Student: How can an antibody grip a surface where exposed hydrophobic side chains sit among charges that are costly to bury? The target is a Eubacteriales protein annotated as NAD(P)H-quinone oxidoreductase subunit I, chloroplastic.

Its sequence is: MVRVTENTQVIVNHDWCKKCGVCIAFCPKKVLESDELGRVVVARPEECIACRICERLCPDFAINIEVSKDE

The starting Fv is: VH: QVQLVQSGAEVKKPGSSVKVSCKASGGTSDYQTFHWVRQAPGQGLEYLGYIADFVDFINYNEKFKGRVTITADKSTSTAYMELSSLRSEDTAVYYCARNSEDKAQAGIEYWGQGTMVTVSS VL: DVVMTQSPLSLPVTLGQPASISCRSSQSVQNVFGNTYLYWFQQRPGQSPRRLIYKVSNRDSGVPDRFSGSGSGTDFTLKISRVEAEDVGVYYCMQELGNRATFGQGTKLEIK

This is the structural model for those sequences.
Amino acid sequence: MVRVTENTQVIVNHDWCKKCGVCIAFCPKKVLESDELGRVVVARPEECIACRICERLCPDFAINIEVSKDE
Amino acid sequence: QVQLVQSGAEVKKPGSSVKVSCKASGGTSDYQTFHWVRQAPGQGLEYLGYIADFVDFINYNEKFKGRVTITADKSTSTAYMELSSLRSEDTAVYYCARNSEDKAQAGIEYWGQGTMVTVSS
Amino acid sequence: DVVMTQSPLSLPVTLGQPASISCRSSQSVQNVFGNTYLYWFQQRPGQSPRRLIYKVSNRDSGVPDRFSGSGSGTDFTLKISRVEAEDVGVYYCMQELGNRATFGQGTKLEIK
């Protein structure tokens, strides 16, 4: 089977993140949530549309987006 | 493919305001981020800000915060940039721009034709 | 903001000879996946900017293969292997990792 798929990954660096919640507030697809410790977690990765708003807004560069096609 | 068509040239007096429109067509994206960039005669490109109209977010270059207002109308796929308290140094070509349709490329790809704004003294 | 510094600002080149334009960022423009949000634009006289290169080294569709981009970290280069008359214009690097894009000062390429 030859299938070209588009994969979007969201990664949070918890050592850099200051828990400001900006990325959560502005995610149009509610991909991100705060856990019980205030850390940003990727709750719904399949809903990500790779708009990069979270990556752009993070003052600490703690959240990053990757879009790949197979691999 | 994606086309950005801007409103026509304007001649303004110092102290007035100008509002430039940018209509997008031809794209298939579920979201539109409109960027605004200006270029004074013989000078480089200067970023003004952007609007992500699919969320309630607008970002301004701090240099222009307080004088620039960026808005959008989703129903017409049109973005607007208004610059107030115009001065002669605001004389420039004003461009709108839009990100790539291909998410893997990211970043600005498409540019409008530019709108010349002349502030006469 | 990330400051982008181009050199040279003026680049006279003999037709058919190579040209090289440098762009340096004040900080990394790379995310943790290795995506480097460094872009090159060409602005021909009287025209809107046109994107040539996305993410350091990827040519956009319709861009001649004499244009190539390279670099890493904070140092990036646009090369034209053989300058043609149609290449006259101003070239800009741009970063777009941060909250807003920033541009280099521009490099004016002229045929001498």

Tutor: It needs to cover the nonpolar patches while giving buried polar groups partners. All structures and outcomes here come from computation, not experiment. HC and LC mark the antibody's heavy and light chains, each numbered sequentially.

Student: What happens in the trial pairing HC K103F with LC N99Q?

Tutor: The pair is predicted to weaken binding. Originally, HC K103 lies against target I49, A50 and V67 and hydrogen-bonds to the I49 backbone, while LC N99 bonds backbone to backbone with target R56. The variant has no reliable pose, leaving the cause unclear. The start remains the running best.

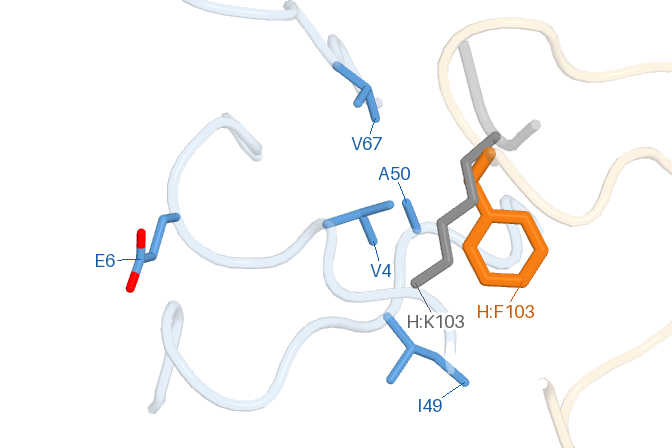
HC K103F is shown with target I49, A50 and V67, with the old side chain gray, the new orange and the target blue. Only one of the repeated predictions is pictured each time, with dashes for its possible hydrogen bonds; the text follows the consensus of the predictions, so the two can differ.

Student: What about HC D56I?

Tutor: It is predicted to weaken binding. This CDR-H2 aspartate has no consistent target contact, and the isoleucine variant cannot be placed reliably, so contacts offer no explanation.

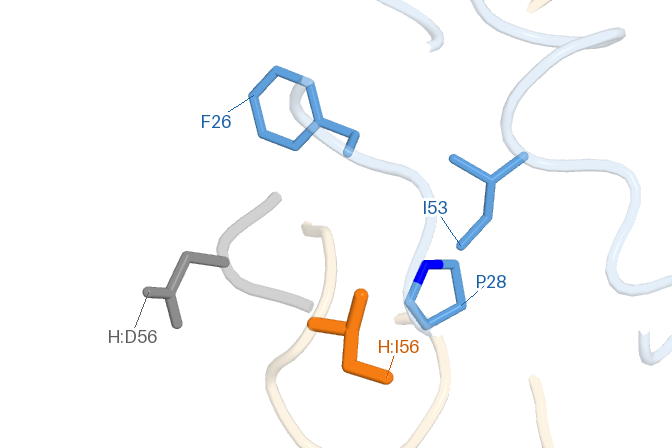
HC D56I appears with target F26, P28 and I53.

Student: And its neighbor, HC F57L?

Tutor: Predicted binding is about unchanged, so phenylalanine stays. Both side chains touch target F26 and L57, and leucine adds I53, although LC N31 loses some contacts elsewhere. An aromatic ring seems optional on this hydrophobic patch.

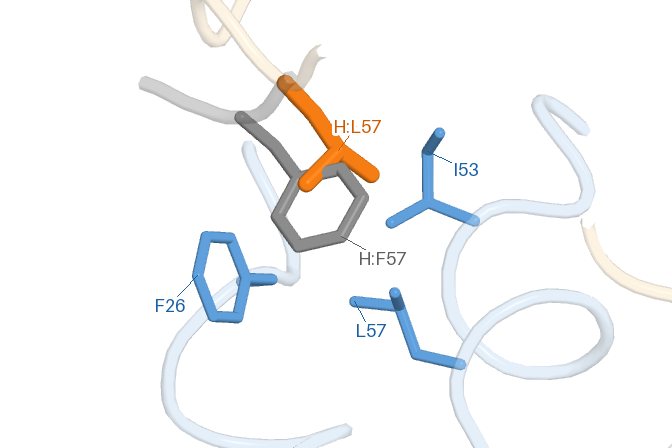
HC F57L appears with target F26, I53 and L57.

Student: What does LC A101F do in CDR-L3?

Tutor: This replacement is predicted to strengthen binding and joins the running best. Alanine has no steady contact, and phenylalanine only grazes target R56. The benefit may be indirect: HC A106 now meets target R52, and LC F33 reaches target A62 and I63, though HC K103 and LC N31 lose hydrogen bonds.

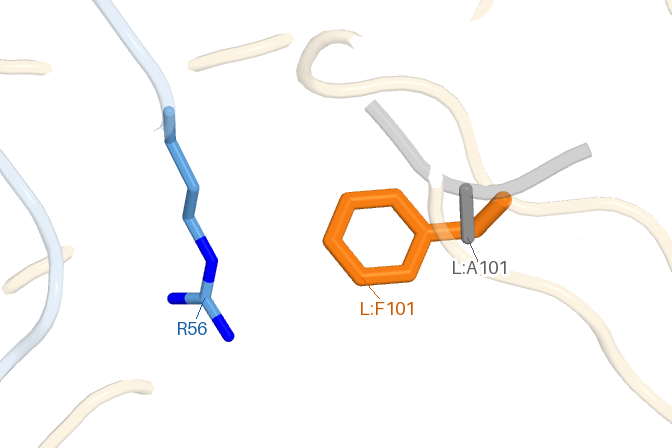
LC A101F appears with target R56.

Student: How do LC V32P and LC G98Y fare together?

Tutor: They are predicted to strengthen binding greatly, and both are carried forward. In CDR-L1, valine touches target W16 and F61, whereas proline keeps only W16. In CDR-L3, tyrosine rests against target F61, which glycine merely brushes. Proline may stiffen its loop while tyrosine covers nonpolar surface, but this trial cannot separate them.

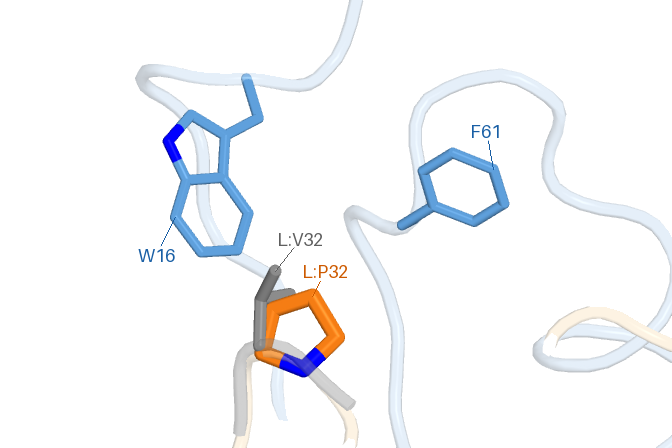
LC V32P appears with target W16 and F61.

Student: What if LC F33Y adds a hydroxyl?

Tutor: Binding is predicted to weaken. Phenylalanine nestles among target I11, N13, W16, A62, I63 and N64. Tyrosine retains W16 and N64 and hydrogen-bonds to the target F61 backbone, which apparently does not repay the lost packing.

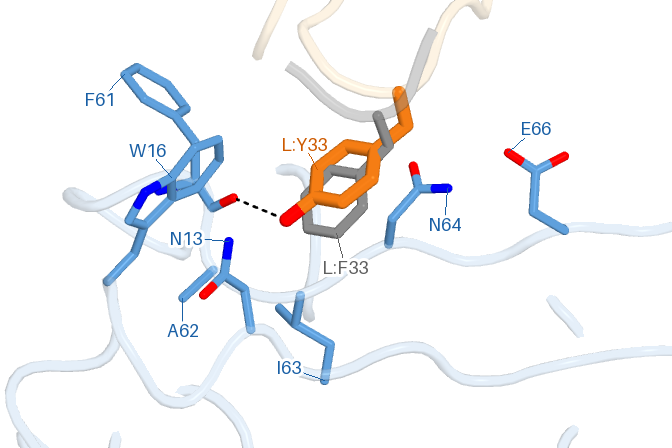
LC F33Y appears with target W16, F61 and N64.

Student: And LC N99Q alone?

Tutor: That is predicted to weaken binding. Both amides lie against target R56, and glutamine adds a hydrogen bond to its backbone, so the contacts do not explain the decline.

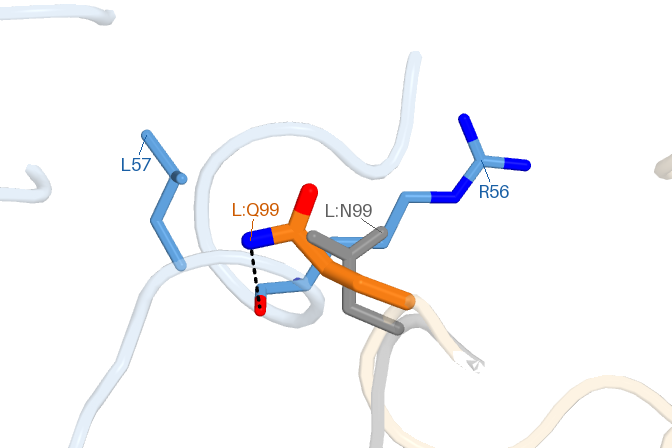
LC N99Q appears with target R56 and L57.

Student: What comes of HC A104V with LC E96R?

Tutor: Together they are predicted to weaken binding sharply. In the running best, HC A104 touches target V67 and K69, and LC E96 forms salt bridges with target R52 and R56. No dependable pose emerges afterward. Repulsion among arginines is plausible, but valine's bulk could also matter.

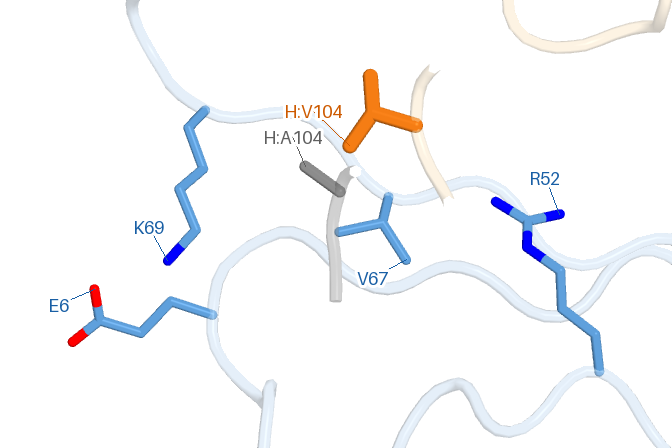
HC A104V appears with target V67 and K69.

Student: And HC A104F with LC N99W?

Tutor: Binding is again predicted to weaken greatly. Phenylalanine keeps target V67 but loses K69, while tryptophan touches target R52 as well as R56. Either large ring might disturb the fit.

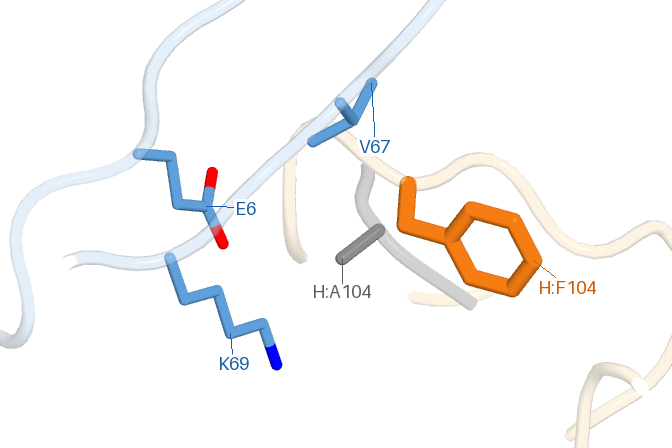
HC A104F appears with target E6, V67 and K69.

Student: How does LC F33S compare with the running best?

Tutor: Serine is predicted to weaken binding. Of the broad target patch under phenylalanine, it reaches only N64. Together with the tyrosine result, this suggests a preference for a large, fully nonpolar side chain.

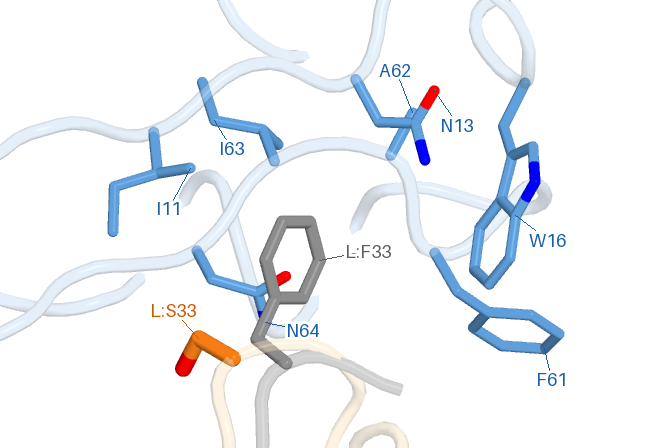
LC F33S appears with target I11, W16, I63 and N64.

Student: What does LC N99W do by itself?

Tutor: Even alone, it is predicted to weaken binding greatly. Tryptophan again adds target R52 to R56, but HC F54 loses target I53, HC F57 loses target F26, and LC R100 approaches the like-charged target R56. The bulk seems to shift the interface, so the earlier pair says little about HC A104F.

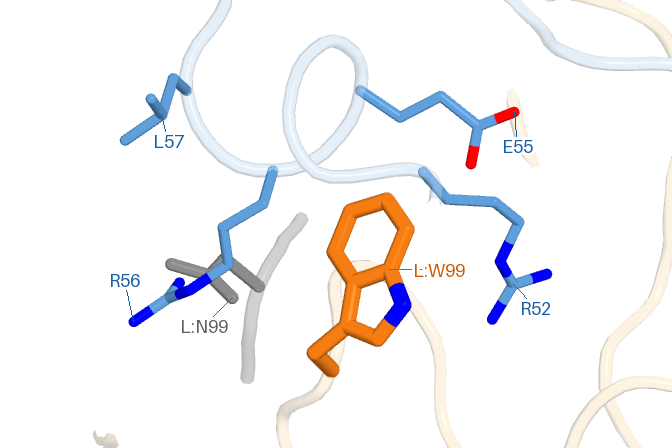
LC N99W appears with target R52 and R56.

Student: What about LC F33Y combined with LC Y98G?

Tutor: This combination is predicted to weaken binding greatly. The new tyrosine keeps much of phenylalanine's packing and bonds to the backbone of target F61 and A62, but glycine only skims F61 and R56. Since LC F33Y alone costs less, the LC Y98 ring probably contributes.

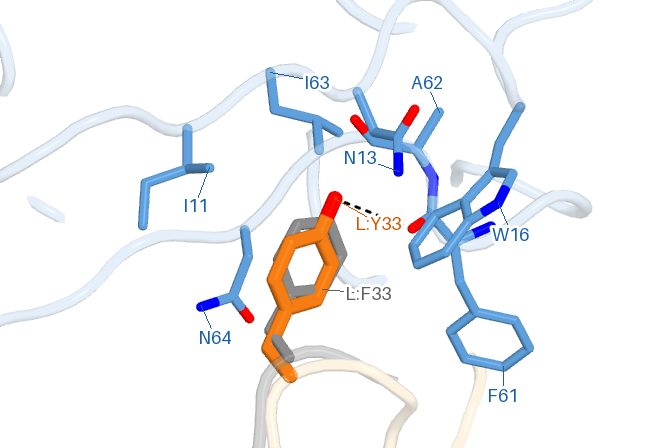
LC F33Y appears with target I11, W16, F61 and A62.

Student: And LC Y37W, in CDR-L1?

Tutor: Predicted binding stays about level, and tyrosine is retained. Tryptophan still leans on target R52 but gives up hydrogen bonds to R52 and E55, suggesting those bonds add little net benefit.

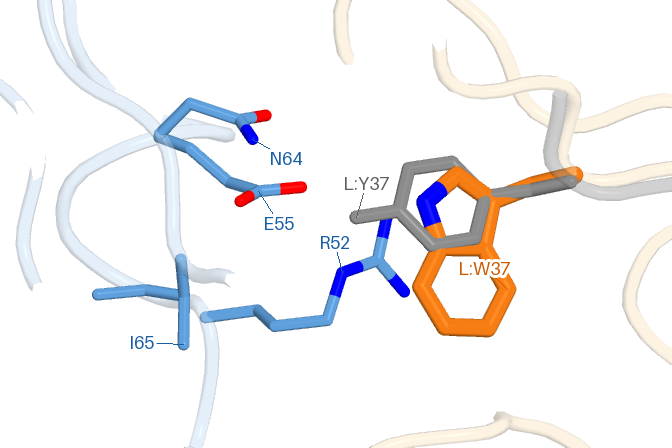
LC Y37W appears with target R52 and E55.

Student: What follows from HC D102Y with LC E96D?

Tutor: They are predicted to weaken binding sharply. HC D102 forms a salt bridge with target K69, despite lying near the acidic E6; tyrosine loses that bridge and hardly reaches E6. The shorter LC D96 keeps its bridges to target R52 and R56. Losing the K69 pairing may matter, but neither replacement is tested alone.

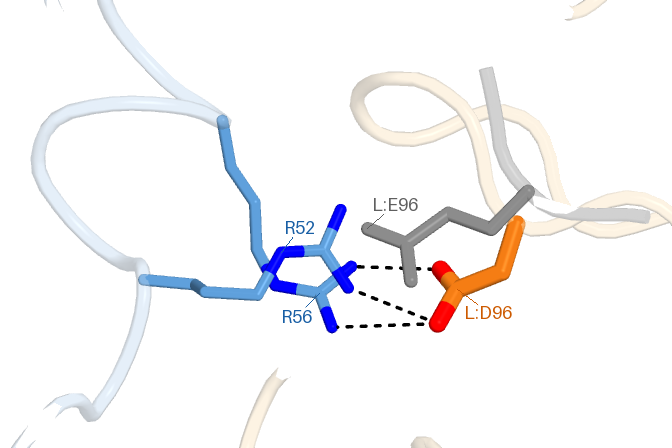
LC E96D appears with target R52 and R56.

Student: How about HC N99E, in CDR-H3?

Tutor: It is predicted to strengthen binding and enters the running best. Asparagine has no lasting target contact, whereas glutamate forms a salt bridge with target R56. Its charge and extra reach probably suit this helical arginine.

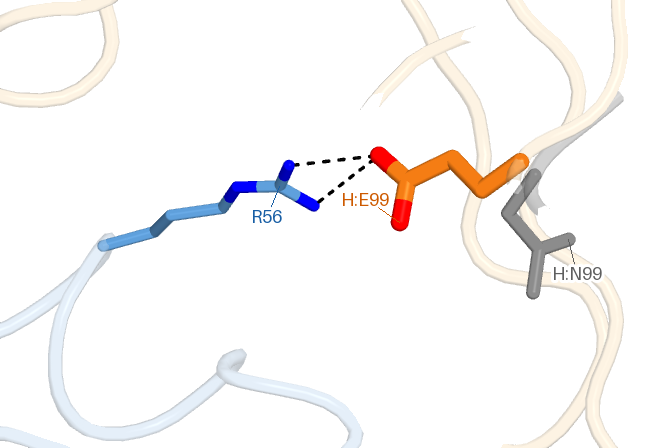
HC N99E appears with target R56.

Student: And the trial combining HC Y31T with LC Y37W?

Tutor: Little change in binding is predicted, and neither is kept. In CDR-H1, threonine touches target I49 as tyrosine does, so that ring seems dispensable. Tryptophan preserves contact with target R52 while losing the E55 hydrogen bond.

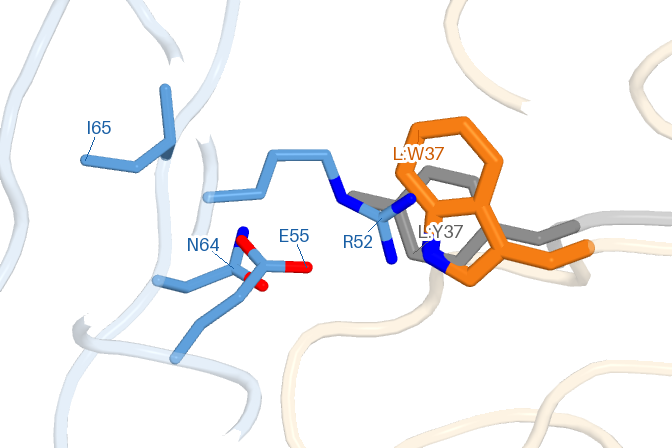
LC Y37W is shown with target R52, E55 and N64.

Student: What does LC N99E do?

Tutor: This replacement is predicted to weaken binding. Like asparagine, glutamate lies against target R56, but it forms no salt bridge, and HC K103 loses target I49 and V67. An opposite charge apparently needs suitable geometry to help.

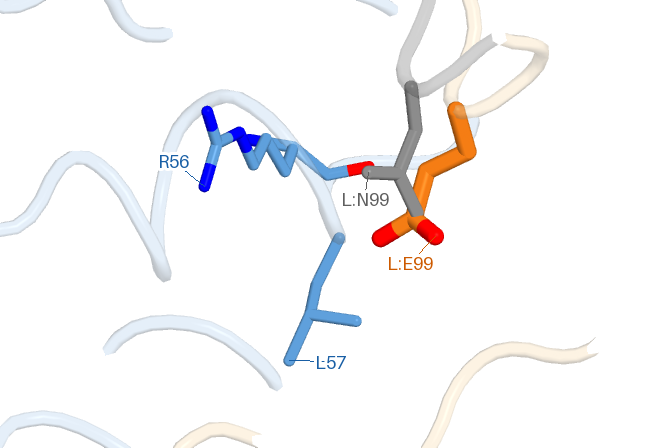
LC N99E appears with target R56 and L57.

Student: Which design ranks highest overall?

Tutor: The one carrying HC N99E, LC V32P, LC G98Y and LC A101F, which together are predicted to strengthen binding greatly over the start, with a confidently modelled interface.

Its sequence is: VH: QVQLVQSGAEVKKPGSSVKVSCKASGGTSDYQTFHWVRQAPGQGLEYLGYIADFVDFINYNEKFKGRVTITADKSTSTAYMELSSLRSEDTAVYYCARESEDKAQAGIEYWGQGTMVTVSS VL: DVVMTQSPLSLPVTLGQPASISCRSSQSVQNPFGNTYLYWFQQRPGQSPRRLIYKVSNRDSGVPDRFSGSGSGTDFTLKISRVEAEDVGVYYCMQELYNRFTFGQGTKLEIK

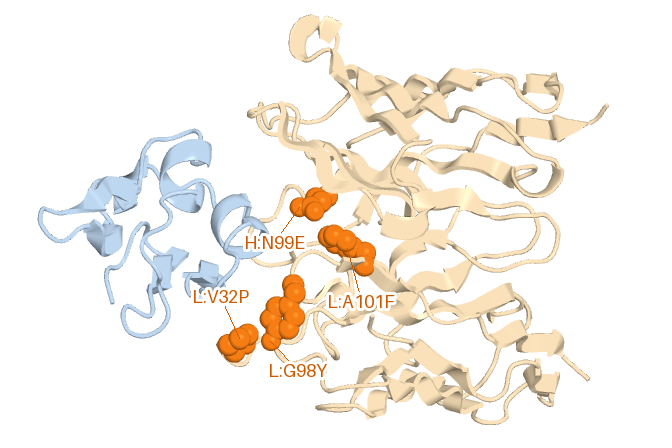
The whole complex shows the target in pale blue and the binder in pale orange, with side chains that differ from the start as orange spheres.

Student: So what does this target want from a binder?

Tutor: The predictions favor acids facing its basic residues: LC E96 at target R52 and R56, HC E99 at R56, and probably HC D102 at K69. They also favor nonpolar cover, with LC F33 on the patch around target I11 and I63, and LC Y98 on F61, accompanied by LC P32 on W16. LC F101 seems to help indirectly. HC F54, V55 and F57 cover the hydrophobic surface around target P28 and L57, while HC K103 and A104 meet V67.

There is latitude at HC 31, HC 57 and LC 37, where the tested alternatives preserve packing. The predictions disfavor polar replacements at LC 33, larger side chains than asparagine at LC 99, isoleucine at HC 56 and, less certainly, removing or reversing the acids that form salt bridges.